Fitting a nanobody to a CRADD-like protein from Haliotis

How does a binder cover a greasy patch that is surrounded by charge? This site on the death domain-containing protein CRADD-like, from Haliotis, sets phenylalanine, methionine and leucine side chains among several acidic groups and a lysine. Burying hydrophobic surface is generally favorable, but any charged group that loses its water along the way needs a new partner. Here a nanobody faces that problem through successive rounds of mutation. Every structure and every effect on binding comes from computation rather than experiment.

The target sequence, which may be one domain of the protein, is: MSSDGAGASEDTGSHSQEQEEACFPAWFRRSVPENRQRQKLTQKSLMMLVPFIGGNWEFVAMELDITAAQVEKFKKANPGSPDSQMMNVFLKWLQARGSEATLEAFVRVLWKCNNLCTVDWDGIEKILINGNNMD

The starting nanobody is: QVKLEESGGGLVQAGGSLRLSCAASGRTSSISLMGWFRQTPGKERELVAAINTRNGNTHYADSVKGRFTISRDNAKSTVYLQMNSLKPEDTAVYYCAALTRYDTDAYWGPGTQVTVSS

Predicted complex (target, then binder):
Amino acid sequence: MSSDGAGASEDTGSHSQEQEEACFPAWFRRSVPENRQRQKLTQKSLMMLVPFIGGNWEFVAMELDITAAQVEKFKKANPGSPDSQMMNVFLKWLQARGSEATLEAFVRVLWKCNNLCTVDWDGIEKILINGNNMD
Amino acid sequence: QVKLEESGGGLVQAGGSLRLSCAASGRTSSISLMGWFRQTPGKERELVAAINTRNGNTHYADSVKGRFTISRDNAKSTVYLQMNSLKPEDTAVYYCAALTRYDTDAYWGPGTQVTVSS
Repeated sequence: MSSDGAGASEDTGSHSQEQEEACFPAWFRRSVPENRQRQKLTQKSLMMLVPFIGGNWEFVAMELDITAAQVEKFKKANPGSPDSQMMNVFLKWLQARGSEATLEAFVRVLWKCNNLCTVDWDGIEKILINGNNMD
Repeated sequence: QVKLEESGGGLVQAGGSLRLSCAASGRTSSISLMGWFRQTPGKERELVAAINTRNGNTHYADSVKGRFTISRDNAKSTVYLQMNSLKPEDTAVYYCAALTRYDTDAYWGPGTQVTVSS
């Protein structure tokens, strides 16, 4: 009676290697240590990344399943401060998803929104590859 | 895999109304989020309104709240933007966009011009 339940673990989020690489900037899988990719995104790391996220960030928030009501709440609470609005909104995502709110989960959604949201990928890359905020 | 087509743009006087439609075709069941963006020459595209296609939650830019309403018809895979109390500042090319659960890029329609004259 072999219980080949191993198939369940391979079904979680897996894609072909080419499809998986397309879900990320070219440097992410190759240059960011694998343990950091799967690490829960910290509040400190989020704070360092947010300055590189710009126009239309609300669309990213909705793709992360943050409700529009929550986005509106934090925009009203932090008028004139997009960085504070984003920080509070994305912090709700970190809290709601627990261990699933990983660095790779966040980067995957940002990358999907690359043509919709203004993202300074050079800035993001320097933060993540240099490891200064992830050490 | 998904194709988007806007319609309903045109010329309207200030204070008037227009209704934009965005018809989605192809693998529309995979669409997770749809939105309307607008662009004026020399500026970046601005999110105007968005709708989560699974639960109906909506978001609006501050500049359009109370005047614009995004809605959808799930049976037709169509998203609408009802634009009331139009202002000259609403003049732009309006684009429909969609995200799907599986594709790595967003889908965009070709855009429709909205021109609001005083």

Residues are numbered sequentially along each chain, not by an antibody scheme. In the starting model, the binder's Leu33, Phe37, Leu47, Ala50 and Leu99 gather around Phe59 on a target helix, while its Ala106 and Trp108 help cover Leu116 in a target loop. The binder's Arg54 and Lys65 form salt bridges with the target's Asp65 and Glu72, respectively. Each round is built on, and compared with, the best design so far, called the baseline.

The first round tries R54P + D105I, and the pair is predicted to weaken binding greatly. In the baseline, Arg54 in CDR2 pairs with the target's Asp65, while Asp105 in CDR3 only grazes the target's Lys112. The variant cannot be placed reliably on the target, so its contacts are unknown. Proline cannot form the salt bridge and also restricts the backbone, which makes it a plausible cause, but its effect cannot be separated from that of the isoleucine. Neither mutation is kept.

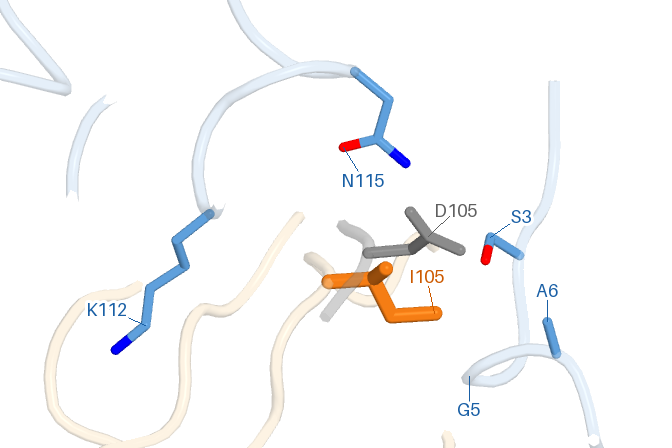
The D105I mutation, with the old side chain in gray, the new one in orange and target residues, including Lys112 and Asn115, in blue. In every panel, a dashed line is a polar contact in that particular model; some don't hold up in repeat predictions, and the text doesn't count them.

Next, D103N in CDR3 brings a predicted loss. Both the aspartate and the asparagine make only marginal contact with the target's Lys112, so direct contacts do not explain the difference. The side chains are nearly the same shape and differ mainly in charge, which suggests that a longer-range attraction to the lysine may be lost. The binder keeps Asp103.

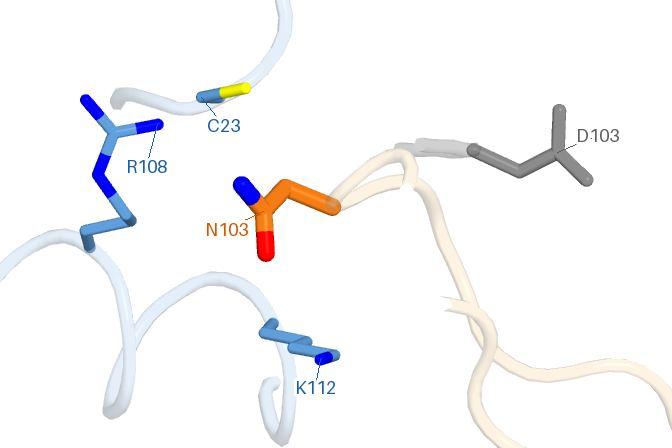
D103N near target residues Cys23, Arg108 and Lys112, with the old binder laid onto the new pose.

T104S, one position along CDR3, is predicted to strengthen binding. Threonine rests against the target's helical residues Ala22 and Cys23, and serine does the same. The mutation keeps the hydroxyl and removes a methyl group, so the smaller residue may settle more comfortably against the helix, although the unchanged partners offer no direct evidence. T104S enters the baseline.

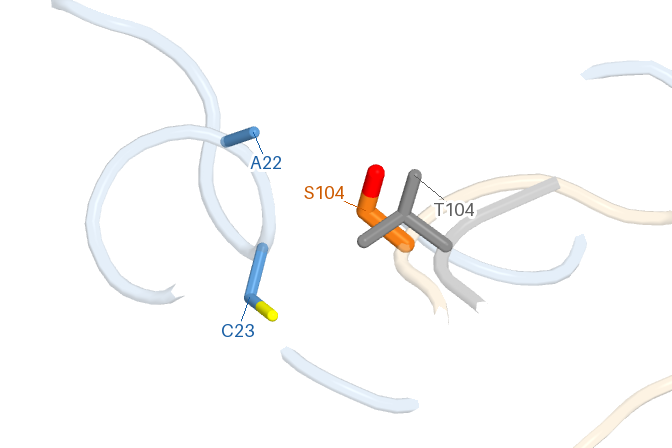
T104S beside the target's Ala22 and Cys23.

With G35I in CDR1, the result is a large predicted loss. The binder's Gly35 lies just within reach of the target's Phe59, and with isoleucine there the model finds no dependable binding arrangement. A glycine next to a hydrophobic group can look like a gap waiting to be filled. Here its lack of a side chain probably leaves room for the target's ring and the binder residues around it. Gly35 stays.

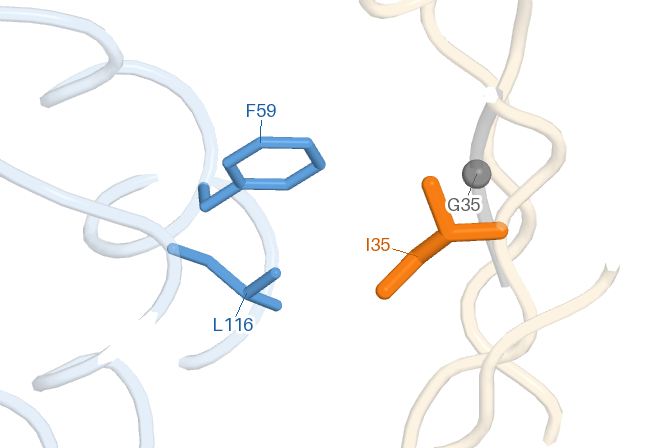
G35I with the target's Phe59 and Leu116.

L33W, also in CDR1, is predicted to weaken binding sharply. The binder's Leu33 lies against the target's Phe59, Met62 and Glu63, at the heart of the site. The tryptophan variant yields no trustworthy complex to inspect. Tryptophan offers more hydrophobic surface, but its rigid double ring is likely too large for the space that leucine fills. The baseline is unchanged.

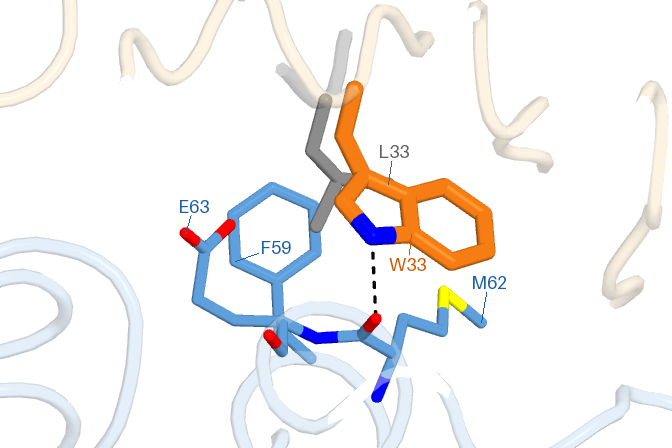
L33W with the target's Phe59, Met62 and Glu63.

T58I in CDR2 gives a predicted gain. Like the threonine it replaces, the isoleucine only brushes the target's Met62 and Ala68. The new contact appears next door, where the binder's Asn57 now rests against the target's Thr67. Isoleucine keeps threonine's branched shape while dropping its hydroxyl, and it may help indirectly by adjusting how the loop sits. The baseline now carries T104S + T58I.

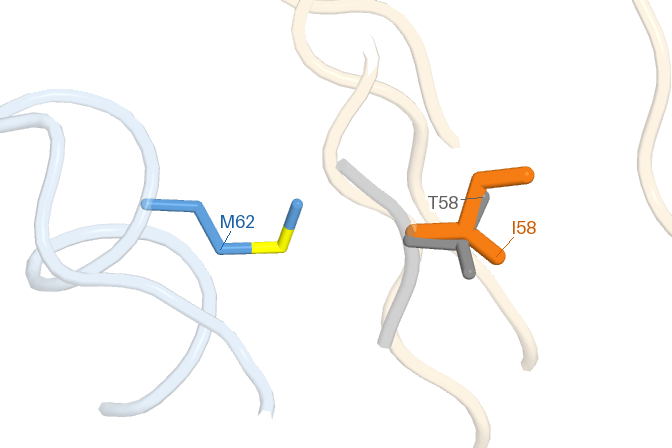
T58I near the target's Met62.

D103W produces a large predicted loss. Tryptophan, like aspartate, has only glancing contact with the target's Lys112. Elsewhere in CDR3, Leu99 gains contact with the target's Leu116, and Ser104 trades its packing against the target's Ala22 for a hydrogen bond to that residue's backbone. These shifts do not readily account for so large an effect. Both asparagine and tryptophan remove the negative charge at position 103, which suggests that the charge matters, and a bulky ring with little to cover may add to the cost. The mutation is dropped.

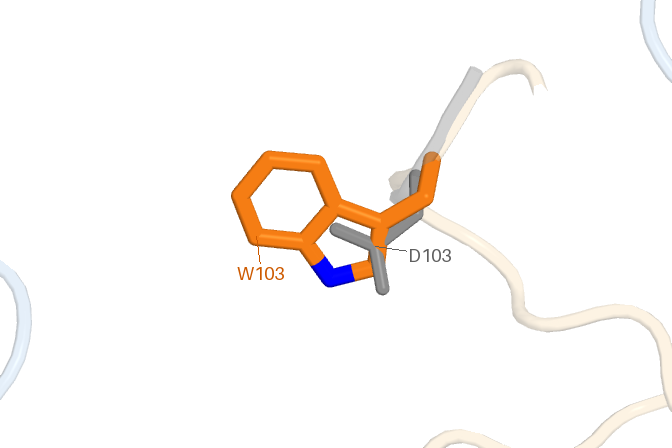
D103W, with no target residue close enough to be drawn.

I51L in CDR2 leaves predicted binding about the same. Neither isoleucine nor leucine keeps up any contact with the target from this position. Exchanging hydrophobic side chains of equal size away from the contact surface plausibly changes little that the target meets. The baseline retains Ile51.

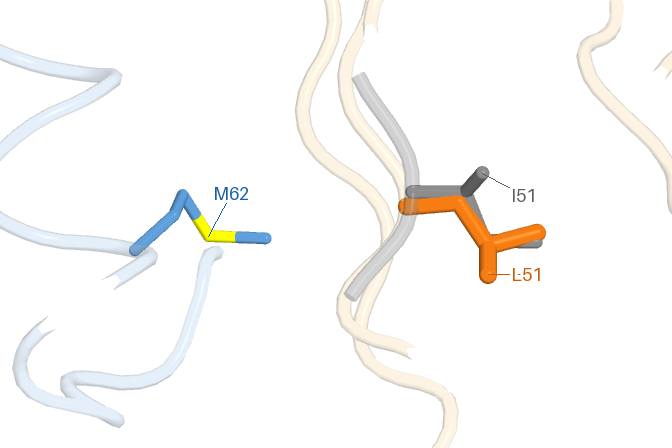
I51L, shown with the target's Met62.

L99Q in CDR3 is predicted to weaken binding substantially. In the baseline, the leucine nestles against the target's Phe59, Glu63 and Lys112. Glutamine still reaches Phe59 and Lys112, exchanges Glu63 for the target's Leu116, and adds a hydrogen bond to the Lys112 backbone. The binder's Asn57 also gains hydrogen bonds to the backbone of the target's Ile66 and Ala68.

Against this, hydrogen bonds disappear between the binder's Ser32 and the target's Glu63, and between the binder's Asn52 and the backbone of the target's Met62. The binder's Leu47 also loses its packing against the target's Glu58. New hydrogen bonds are thus no guarantee of improvement: a polar amide beside the phenyl ring probably costs too much to bury, and it seems to unsettle the wider interface. The binder keeps Leu99.

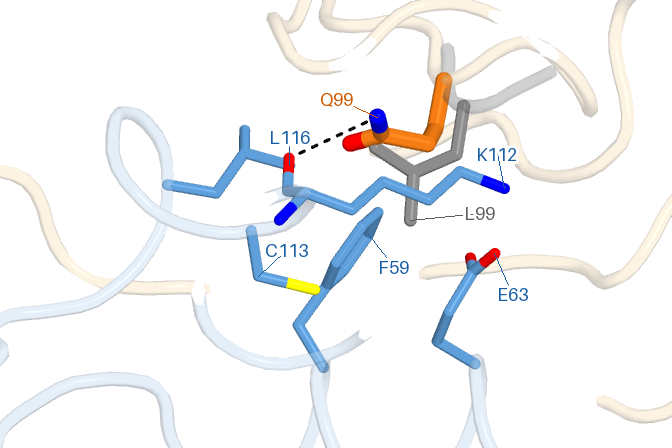
L99Q among the target's Phe59, Glu63, Lys112, Cys113 and Leu116.

For S104R, the outcome is a predicted loss. Serine contacts both Ala22 and Cys23 of the target, whereas arginine holds on to Ala22 alone. A long, charged side chain seems poorly matched to these small, weakly polar or nonpolar residues, and it finds no salt bridge in compensation. Ser104 remains in the baseline.

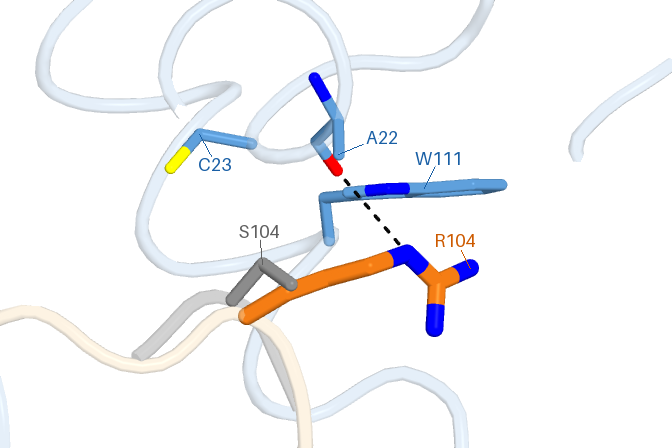
S104R with the target's Ala22, Cys23 and Trp111.

Together, L33Y + A97N cause a large predicted loss. Tyrosine replaces the leucine that covers the target's Phe59, Met62 and Glu63, and asparagine replaces an alanine at the base of CDR3 that lightly touches the target's Leu116. The modelled complex is too uncertain to show new contacts. Crowding at position 33 would agree with the tryptophan result, but a larger, polar residue at 97 could also contribute. Neither mutation is carried forward.

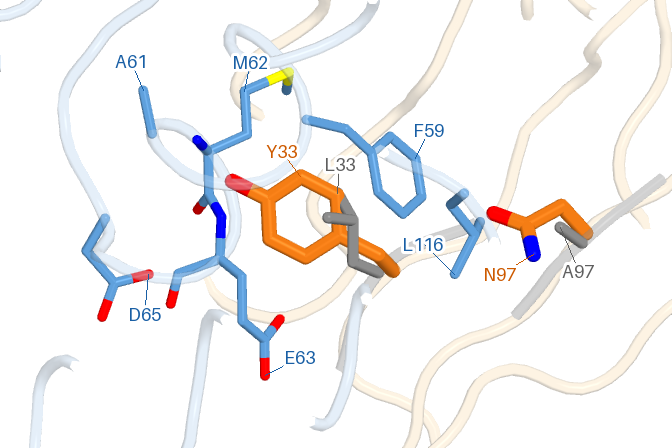
L33Y + A97N laid onto the earlier design's pose, with target residues including Phe59, Met62, Glu63 and Leu116.

L33F on its own is predicted to weaken binding severely. Again leucine's fit against the target's Phe59, Met62 and Glu63 gives way to a complex that cannot be modelled with confidence. Phenylalanine has no polar group to blame, so size and shape become the likelier explanation. Every variant with an aromatic ring at this position fares badly, and the baseline keeps its leucine.

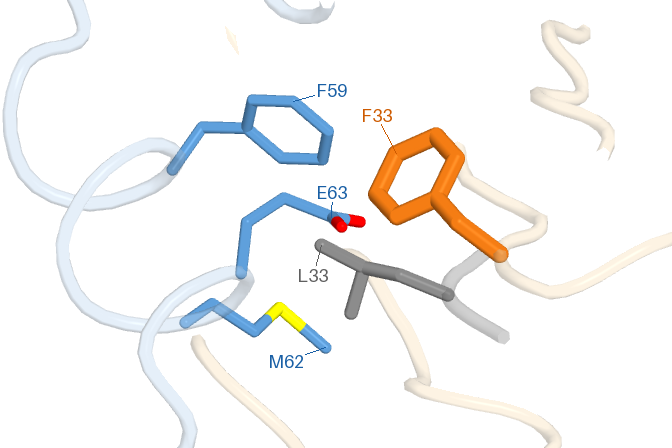
L33F with the target's Phe59, Met62 and Glu63.

G35I, now tried on the baseline that includes T58I, again gives a large predicted loss. Glycine's faint contact with the target's Phe59 is as before, and the isoleucine variant still has no reliable placement. The change in CDR2 apparently does nothing to make room here, so the binder retains Gly35.

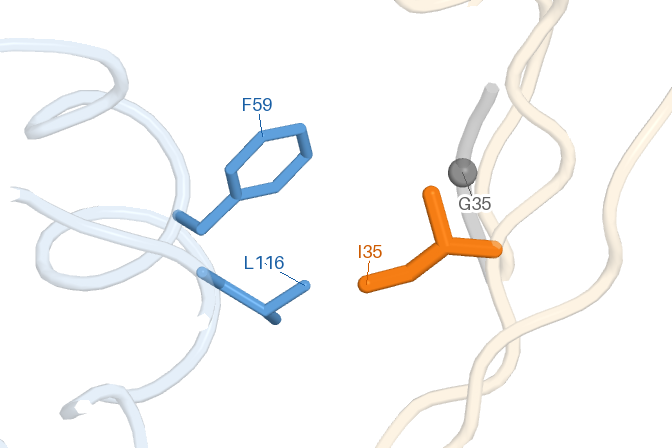
G35I near the target's Phe59 and Leu116.

S104D is predicted to weaken binding greatly. Of serine's target partners, aspartate keeps Cys23 and loses Ala22. A carboxylate is costly to strip of water, and neither residue offers it a positive charge. Since arginine also does worse, and serine does better than threonine, this position appears to prefer a small, neutral side chain. The serine is kept.

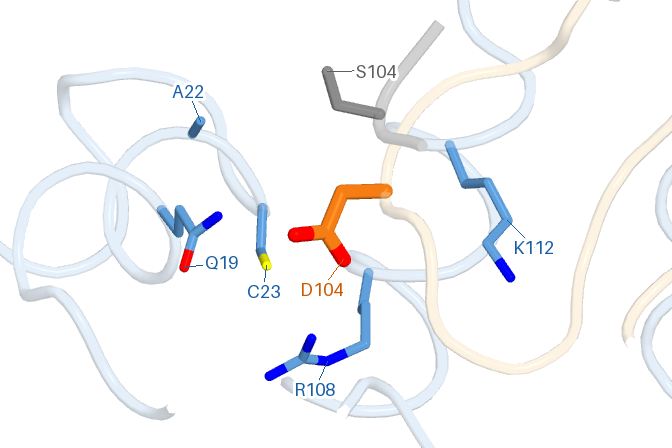
S104D with the target's Gln19, Ala22, Cys23, Arg108 and Lys112.

M34V + I51F yields a predicted gain. At position 34 in CDR1, methionine and valine alike only skim the target's Phe59. At position 51 in CDR2, neither isoleucine nor phenylalanine has a lasting target contact. The contacts therefore leave the gain unexplained. These positions usually point into a nanobody's core, so the pair may repack the support beneath the binding loops, though neither mutation can be credited alone. Both join the baseline.

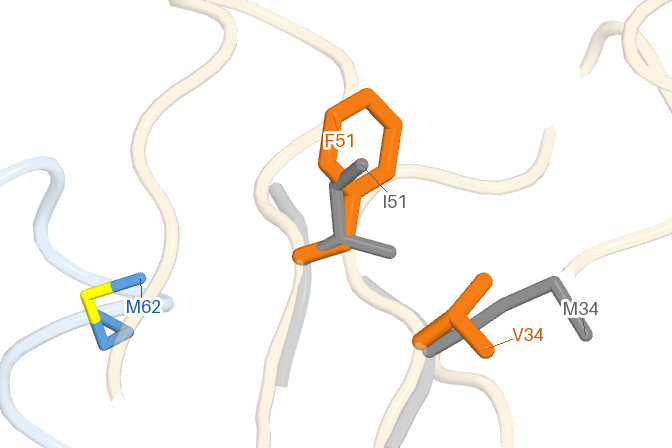
M34V + I51F, shown with the target's Met62.

The best design overall carries M34V + I51F + T58I + T104S. It shows a large predicted gain over the start, and its interface is modelled with confidence.

Its sequence is: QVKLEESGGGLVQAGGSLRLSCAASGRTSSISLVGWFRQTPGKERELVAAFNTRNGNIHYADSVKGRFTISRDNAKSTVYLQMNSLKPEDTAVYYCAALTRYDSDAYWGPGTQVTVSS

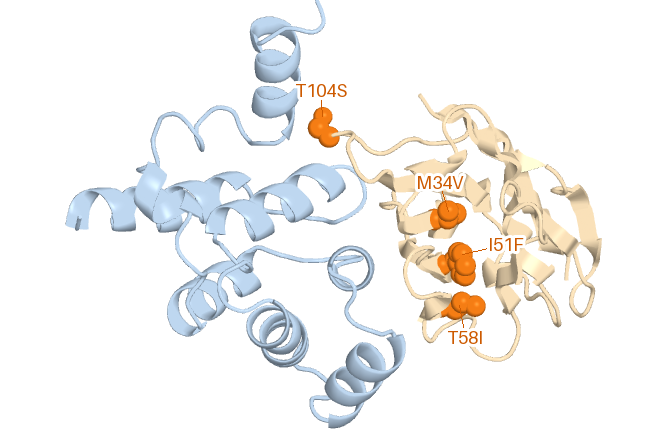
The whole final complex, with the target in pale blue, the binder in pale orange and the side chains that differ from the start as orange spheres.

For this target, the predictions favor a closely fitted hydrophobic center. The binder's Leu33, Phe37, Leu47, Ala50 and Leu99 surround the target's Phe59, its Leu33 and His59 cover the target's Met62, and its Phe37, Ala106 and Trp108 cover the target's Leu116. Among the residues tried, the models prefer leucine at binder positions 33 and 99 and glycine at 35.

Around that center, the models favor polar partners for the target's acidic groups. In the final complex, the binder's Arg54 forms salt bridges with the target's Glu63 and Asp65, supported by hydrogen bonds from the binder's Ser32 and Asn52, while the binder's Lys65 pairs with the target's Glu72. The binder's backbone also hydrogen-bonds to the target's Asn56 and Lys112. In CDR3, the preference is for an acidic residue at 103 and a small, neutral one at 104.

The predictions argue against aromatic rings at binder position 33, bulk at 35, a polar amide at 99, removing the charge at 103 and adding either charge at 104, as well as the combination R54P + D105I. They favor keeping the central contacts intact and adjusting their surroundings, with serine at 104, isoleucine at 58, and valine at 34 together with phenylalanine at 51.